Scientist: The target is a bacterial CoA-binding domain-containing protein: MAKIDTLVQDFLAQEKIAVVGVSDNRETGCNLAYRKFKESGYAISAVNPRLTSFEGDPCYPDLKSVPEKPDAVFILTNPKISEEIVQQCVDLGIQRVWMHCLMGTKPGLAASMTSVSPEAVRMCRENGIEVIPGTCPNQFLKPDFGHTLMRGMFRTFGFLKVN

The starting nanobody, numbered sequentially along its chain, is: QVQLVETGGGLVQAGGSLRLSCAASGSTLDYLIMGWFRQAPGKEREFVATIRLYNGRTYYADSVKGRFTISRDNGKNMVYLQMHSLKPEDTAIYYCAAGVGRLTSSEALYDYWGQGTQVTVSS

Predicted starting complex, target first:
Amino acid sequence: MAKIDTLVQDFLAQEKIAVVGVSDNRETGCNLAYRKFKESGYAISAVNPRLTSFEGDPCYPDLKSVPEKPDAVFILTNPKISEEIVQQCVDLGIQRVWMHCLMGTKPGLAASMTSVSPEAVRMCRENGIEVIPGTCPNQFLKPDFGHTLMRGMFRTFGFLKVN
Amino acid sequence: QVQLVETGGGLVQAGGSLRLSCAASGSTLDYLIMGWFRQAPGKEREFVATIRLYNGRTYYADSVKGRFTISRDNGKNMVYLQMHSLKPEDTAIYYCAAGVGRLTSSEALYDYWGQGTQVTVSS
């Protein structure tokens, strides 16, 4: 059993998920993740300090503003913002964090396309937060054929390895 | 993806017991929620029970709570529905269903379905 699968299984077993980084001015991977979680029945909360609504749902400026404390947080932002969001998770006692990276769990390989900060990962681990340091929910949550193949390739090349 | 095969249906007297089994095949079975739905003659299909394979969390319809137990054997890729204190109104085709996502009674979130197995409870 690969460590990434244990982390993802635990994350996907939760009920309340906050999705940080949604955008109303362009289509983003965060928006796709938001919709994937919503269609999968999760109680989702959109978070972006510049929005009050997202796709007909309330959008909150930060995690403390979400009416019910999330069980888990998905982050698709730049890595410096991920550090700030993880600090909020620490302050609120949120125990599960997923930072997105299109290219799997290898840090630095796709810096312009990653939310993963080594400092944010360290903060999670030092504070007892279970962290998924990369990859994309579309490889795990109702994946299409292409994402299923992509996950298989990422496993083979070590792009889903978690230390 | 996921294929589901139900077994264990049959005829049983009221007050009796029966165990249904659902064999699951495919990859990523540990991400699944799996459940049982049933359809009585002339009625719409209704939720019975569901389980999350990862942690064993369960949820039951009120009509079966205390009489039915859903369980898992991840080593054998099996989910079971143990039925006790059966009543004539439990007569139905029982379907095993699987999905990925939140643990739910909502039929719409289950993407994979078995062929069904008949349970008949005589008085």

All structures and binding effects here come from computation rather than measurement.

Scientist: How would you classify the effect of Y31F/G101S on binding?

Colleague: Decreased, by prediction, with no reliable pose. The binder's Tyr31 has no steady contact to lose, while its Gly101 grazes target Leu12, Ser40, Tyr42 and Leu141. Even serine may crowd that spot, though the paired substitutions leave the cause open.

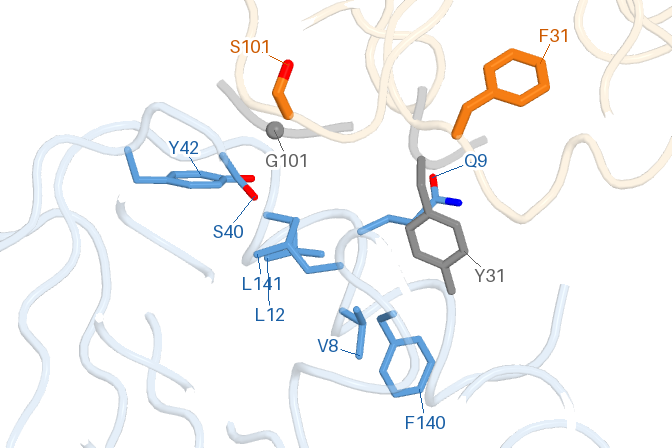
Y31F/G101S near target Val8, Leu12, Tyr42 and Leu141, with old side chains gray, new ones orange and target residues blue. The close-ups each come from a single predicted structure, whose polar contacts are dashed; the text follows the consensus of the predictions, so the two can differ.

Scientist: Does R57E/R102N give better affinity than the start?

Colleague: Yes, better predicted affinity, so this candidate becomes the reference. In CDR3, Asn102 keeps arginine's hydrogen bonds to the backbone of target Ser40 and Gly41 and adds one to Glu15. However, the binder's position 57 gives up its salt bridge to that glutamate, and its Arg52 loses a hydrogen bond to the target's Leu12 backbone. The contacts alone don't explain the gain.

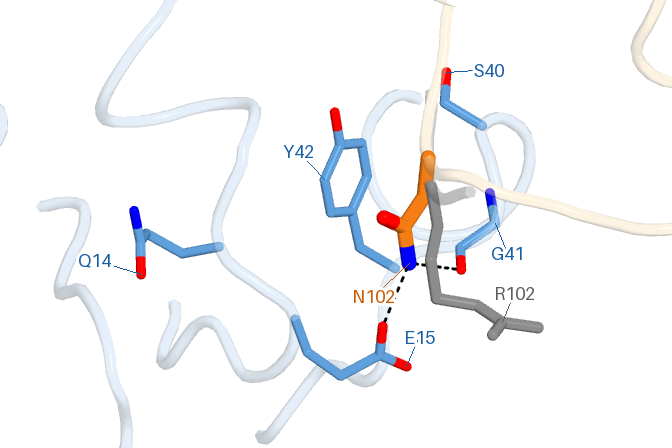
R102N beside target Glu15, Ser40, Gly41 and Tyr42.

Scientist: Should I prioritize Y54D/N55E?

Colleague: No, predicted binding falls sharply, and no dependable pose emerges. In the reference's CDR2, Tyr54 rests against target Gln9 and Asp10, while Asn55 skims target Ala13. Losing the ring and bringing two negative charges near Asp10 could both hurt.

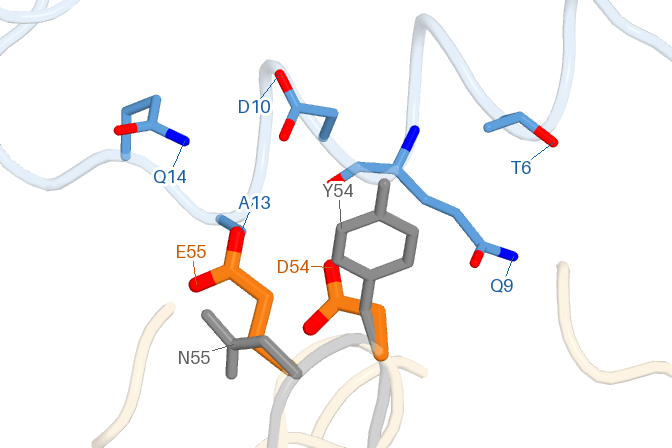
Y54D/N55E overlaid on the reference pose, near target Gln9, Asp10 and Ala13.

Scientist: Which way does D30L/G101R shift affinity?

Colleague: Downward, steeply, in the prediction, with the placement uncertain. Leucine cannot keep the salt bridge from the binder's Asp30 to target Arg151. Arginine may also be too large for the glycine's place by target Ser40, Tyr42 and Leu141.

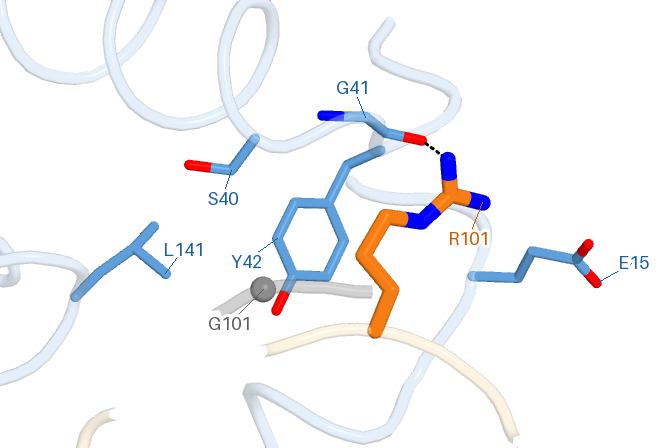
G101R near target Ser40, Tyr42 and Leu141.

Scientist: What does R52F/N102G do to the strength of the complex?

Colleague: It is expected to weaken it greatly, and the pose is unresolved. The binder's Arg52 lies against target Ala13, while its Asn102 bonds to target Glu15, Ser40 and Gly41. Glycine removes the side-chain bonds and may loosen the loop, and phenylalanine may fit poorly where flexible arginine sits.

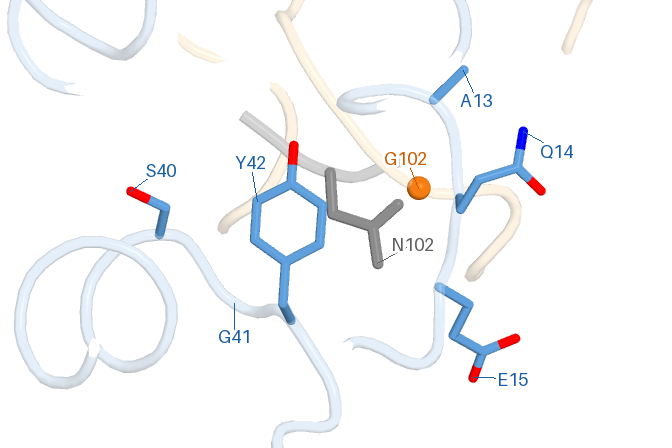
N102G beside target Glu15, Ser40, Gly41 and Tyr42.

Scientist: Is binding worse or better with T28N/V100S?

Colleague: Better, as modelled, making this the new reference. In CDR1, Thr28 only brushes the target, whereas Asn28 hydrogen-bonds to target Arg151. In CDR3, Val100's packing on target Leu141 and Lys142 gives way to two hydrogen bonds between Ser100 and that lysine.

The pose also shifts. The binder's Tyr31 now hydrogen-bonds to target Asp5 and packs against it and Val8, while the binder's Leu29 packing and Asp30 salt bridge disappear. The gain may reflect this whole rearrangement.

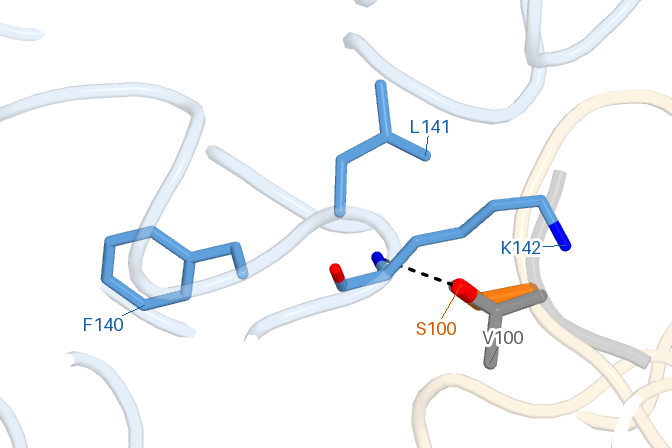
V100S beside target Phe140, Leu141 and Lys142.

Scientist: How would you classify Y54L/L109Y?

Colleague: Predicted binding is greatly decreased, without a trustworthy pose. Leucine lacks the flat ring that the binder's Tyr54 lays on target Gln9 and Asp10. The binder's Leu109 bonds to target Lys142 through its backbone, which tyrosine could also do in principle, but the extra bulk might displace the loop.

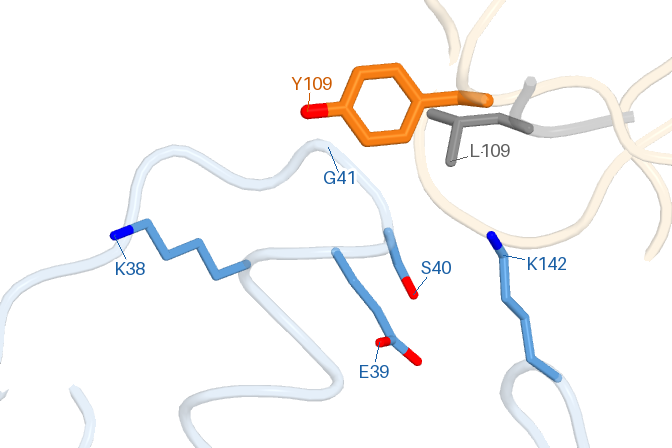
L109Y near target Glu39, Ser40 and Lys142.

Scientist: Does Y54R/L109V improve on the reference's affinity?

Colleague: No, predicted affinity is much poorer. The binder's Arg54 touches target Gln9 but loses Asp10, despite their opposite charges. Its Val109 keeps the backbone bond to target Lys142 and packs against Ser40, yet the binder's Ser100 loses its own backbone bond to that lysine. Both CDR2 and CDR3 thus give up a contact.

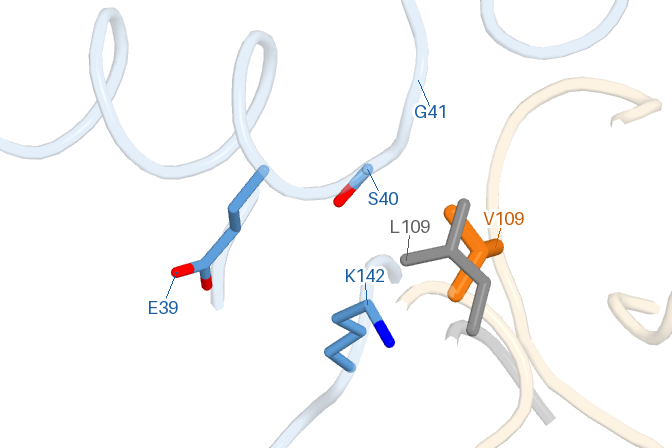
L109V beside target Ser40 and Lys142.

Scientist: Should I put D30T/N102Y high on my list?

Colleague: No, computed binding drops a long way. The binder's Thr30 hardly reaches the target, much like the aspartate. Its Tyr102 lies against target Gln14, Glu15 and Tyr42 and keeps the Ser40 backbone bond, but loses the bonds to Glu15 and Gly41. The binder's Tyr31 and Tyr54 also lose some packing, so the new ring may disturb the wider fit.

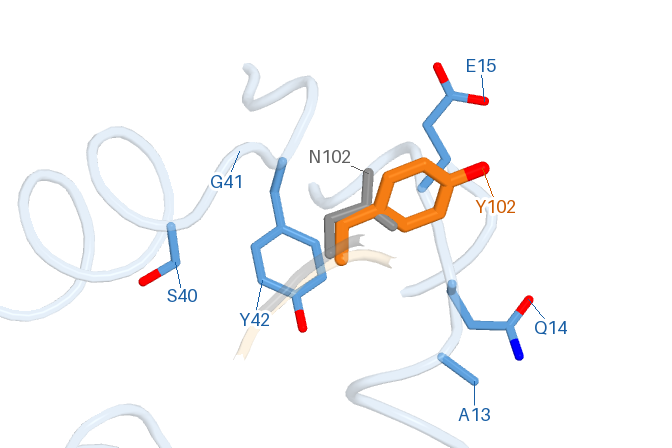
N102Y among target Gln14, Glu15, Ser40 and Tyr42.

Scientist: In which direction does N55Y/N102V move affinity?

Colleague: Neither; predicted affinity is about unchanged, and the reference stays. Where Asn55 only skims target Ala13, Tyr55 packs against Gln9, Asp10 and Ala13 and bonds to the Asp10 backbone. The binder's Val102 keeps the bond to target Ser40, but its nonpolar side chain cannot replace asparagine's hydrogen bonds. With other contacts also rearranging, gains and losses may cancel.

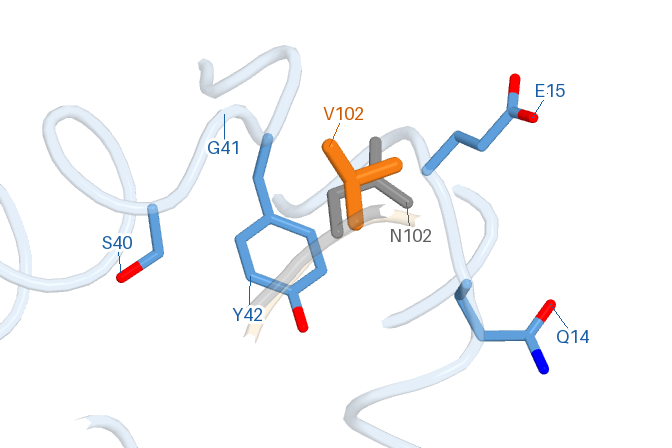
N102V beside target Glu15, Ser40 and Gly41.

Scientist: What does D30N/Y54R do to the complex?

Colleague: It weakens it severely in the model, leaving no reliable pose. The binder's Asp30 only grazes target Met1 and Gln9, so removing Tyr54's ring from the target's Gln9 and Asp10 seems the likelier cause.

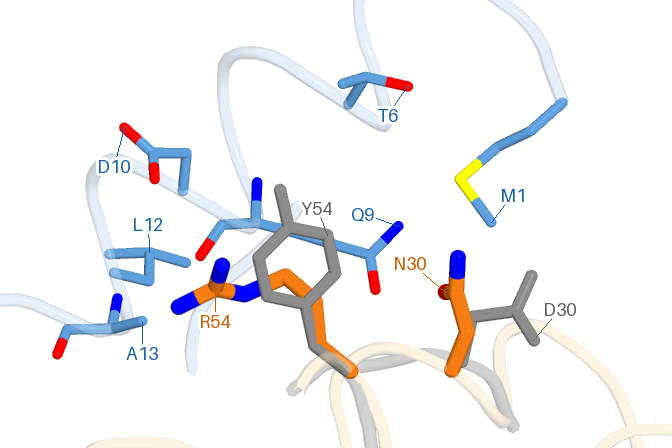
D30N/Y54R overlaid on the reference pose, near target Met1, Gln9 and Asp10.

Scientist: Is binding worse or better with Y54L/N102F?

Colleague: Much worse by prediction, and the binder's placement is uncertain. Its Tyr54 ring is gone again, and phenylalanine cannot make the side-chain hydrogen bonds that Asn102 offers target Glu15 and Gly41. Both are greasier residues facing fairly polar surfaces.

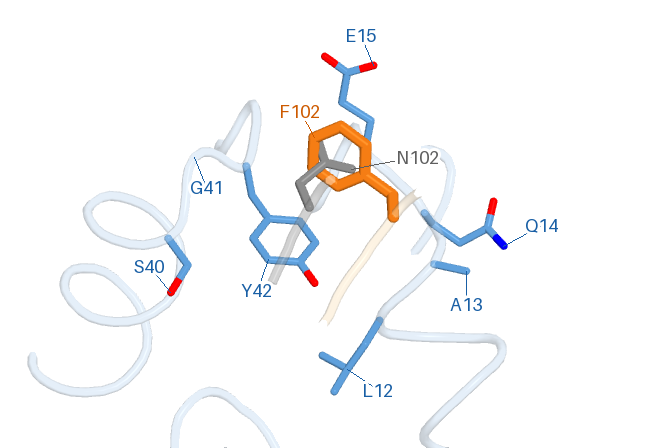
N102F near target Glu15, Ser40, Gly41 and Tyr42.

Scientist: How would you classify Y54Q/S100Y?

Colleague: Strongly decreased predicted binding, with no convincing pose. Glutamine is polar but lacks Tyr54's broad packing face. The binder's small Ser100 sits close enough to bond twice with target Lys142, and a tyrosine may prevent that approach.

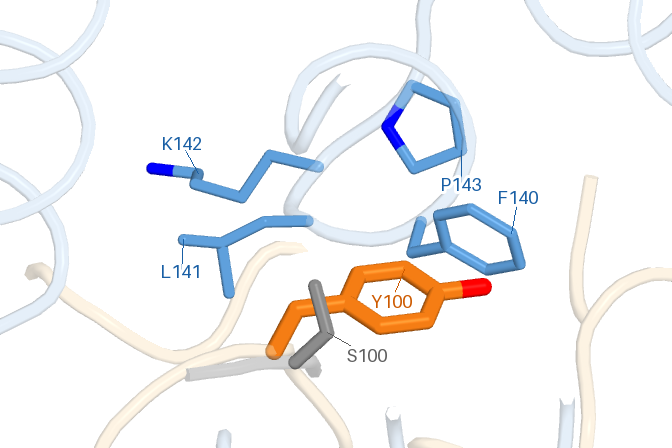
S100Y near target Phe140, Leu141 and Lys142.

Scientist: Does S100E/G101W give better affinity?

Colleague: No, far poorer expected affinity, and no settled pose. Glutamate might seem a good partner for target Lys142, but one of Ser100's bonds goes to that residue's backbone and probably needs a short side chain. Tryptophan also adds great bulk where the binder's Gly101 skims target Leu12, Ser40, Tyr42 and Leu141.

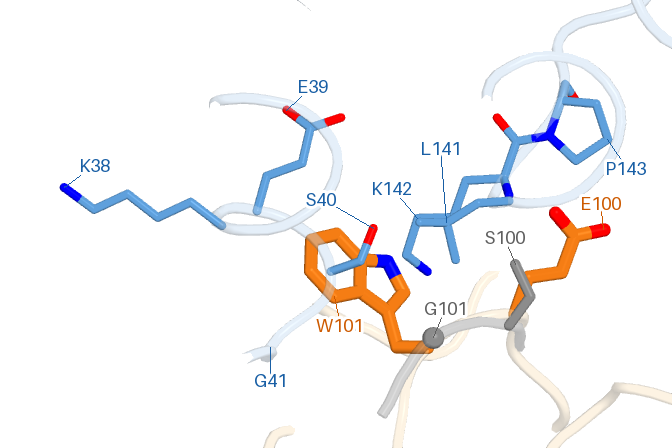
S100E/G101W overlaid on the reference pose, near target Ser40, Leu141 and Lys142.

Scientist: Should I prioritize R52M/E57M?

Colleague: No, modelled binding falls heavily, with the pose in doubt. In this reference, Arg52 again bonds to the target's Leu12 backbone and packs against Ala13, while the binder's Glu57 scarcely makes contact. Methionine is long but lacks arginine's charge and hydrogen-bond donors, which may matter here.

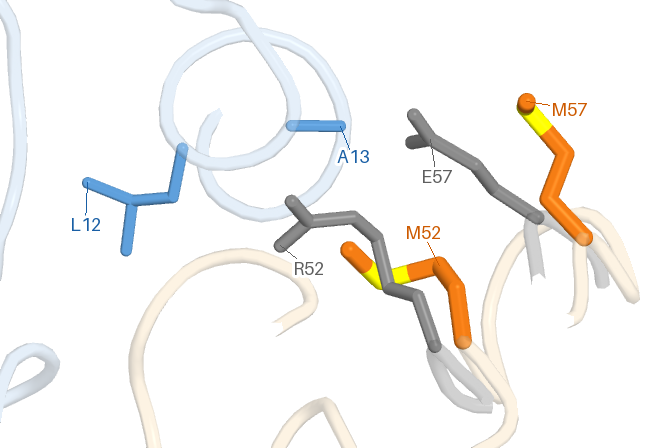
R52M/E57M near target Leu12 and Ala13.

Scientist: Which way does Y31H/N102T shift affinity?

Colleague: Downward; affinity likely drops sharply, and no reliable pose is found. The binder's Tyr31 now bonds to target Asp5 and packs against Val8, Gln9 and Phe140, a span the smaller histidine may not cover. Threonine may likewise fall short of Asn102's partners, target Glu15 and Gly41.

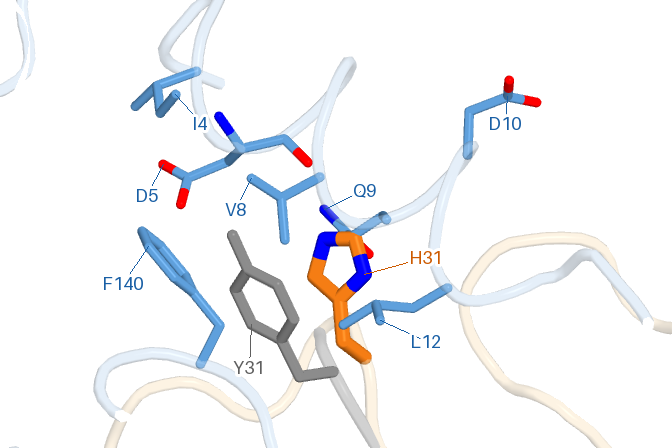
Y31H overlaid on the reference pose, near target Asp5, Val8, Gln9 and Phe140.

Scientist: What does D30S/N102R do to the strength of the complex?

Colleague: It is predicted to strengthen it, and this candidate becomes the reference. The binder's Ser30 hydrogen-bonds to target Gln9, which the aspartate only grazes. The restored Arg102 keeps the backbone bond to target Ser40 and lies along Glu15, Gly41 and Tyr42, where its positive charge plausibly suits the glutamate. Asparagine's two side-chain bonds go, as does the binder's Arg52 bond to target Leu12. Neither substitution can take the credit alone.

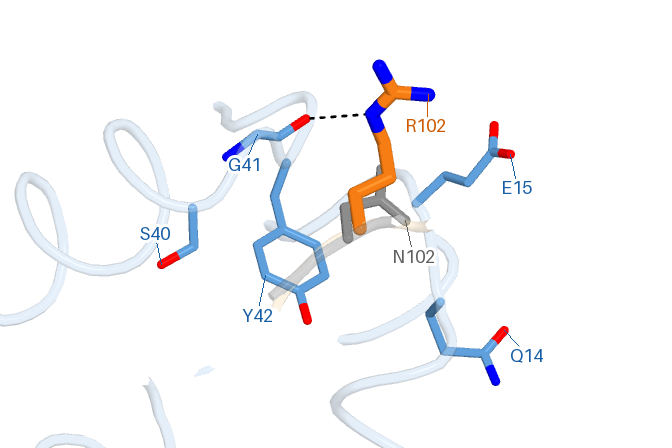
N102R beside target Glu15, Ser40, Gly41 and Tyr42.

Scientist: Is binding worse or better with G101Y/R102H?

Colleague: Far worse in the prediction, despite new contacts. The binder's Tyr101 bonds to target Gln9 and packs against Leu12 and Ala13, while its His102 bonds to target Glu15. But the backbone bond to target Ser40 is lost, along with the binder's Ser30 bond and some Tyr31 and Tyr54 packing. The added ring may wedge the partners out of alignment.

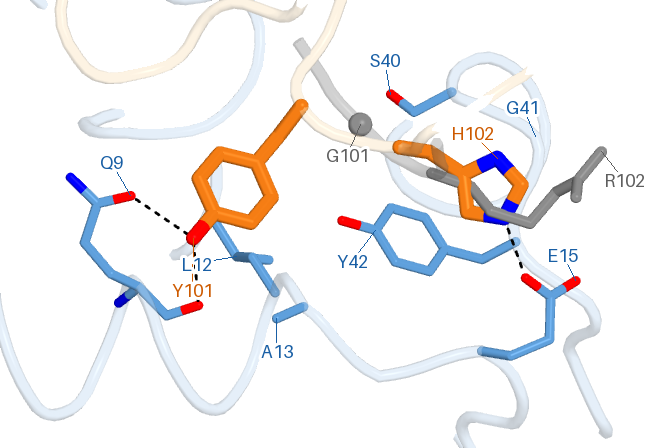
G101Y/R102H near target Gln9, Leu12, Ala13, Glu15 and Ser40.

Scientist: Which design comes out best overall?

Colleague: The one carrying T28N/D30S/R57E/V100S, with Arg102 back as it began. It is predicted to bind far better than the start, with moderate confidence in its interface: QVQLVETGGGLVQAGGSLRLSCAASGSNLSYLIMGWFRQAPGKEREFVATIRLYNGETYYADSVKGRFTISRDNGKNMVYLQMHSLKPEDTAIYYCAAGSGRLTSSEALYDYWGQGTQVTVSS

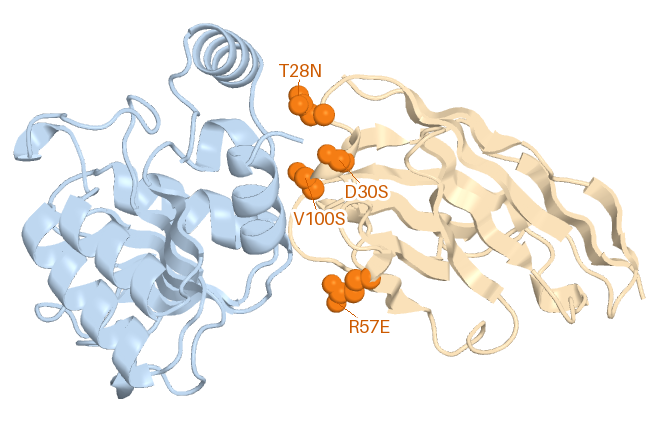
The final complex, with the target pale blue, the binder pale orange and side chains that differ from the start as orange spheres.

Scientist: So what does this target want from a binder?

Colleague: The predictions favor tyrosines at binder positions 31 and 54, lying against the target helix that carries Asp5, Val8, Gln9 and Asp10, with Arg52 against target Ala13. Small polar residues suit binder positions 28, 30 and 100, bonding to target Arg151, Gln9 and Lys142 respectively. That lysine also holds the binder's Leu109 backbone and forms a salt bridge with its Asp111. Binder position 102 does best with arginine or asparagine, keeping the backbone bond to target Ser40, although valine is tolerated alongside Tyr55.

They disfavor replacing the binder's Tyr31, Arg52, Tyr54 or Gly101, or putting rings at 100 or 102. The binder's Glu57 is a doubtful asset, since it ends up near the like-charged target Glu15. Because every candidate pairs two substitutions, these single-position preferences remain inferences.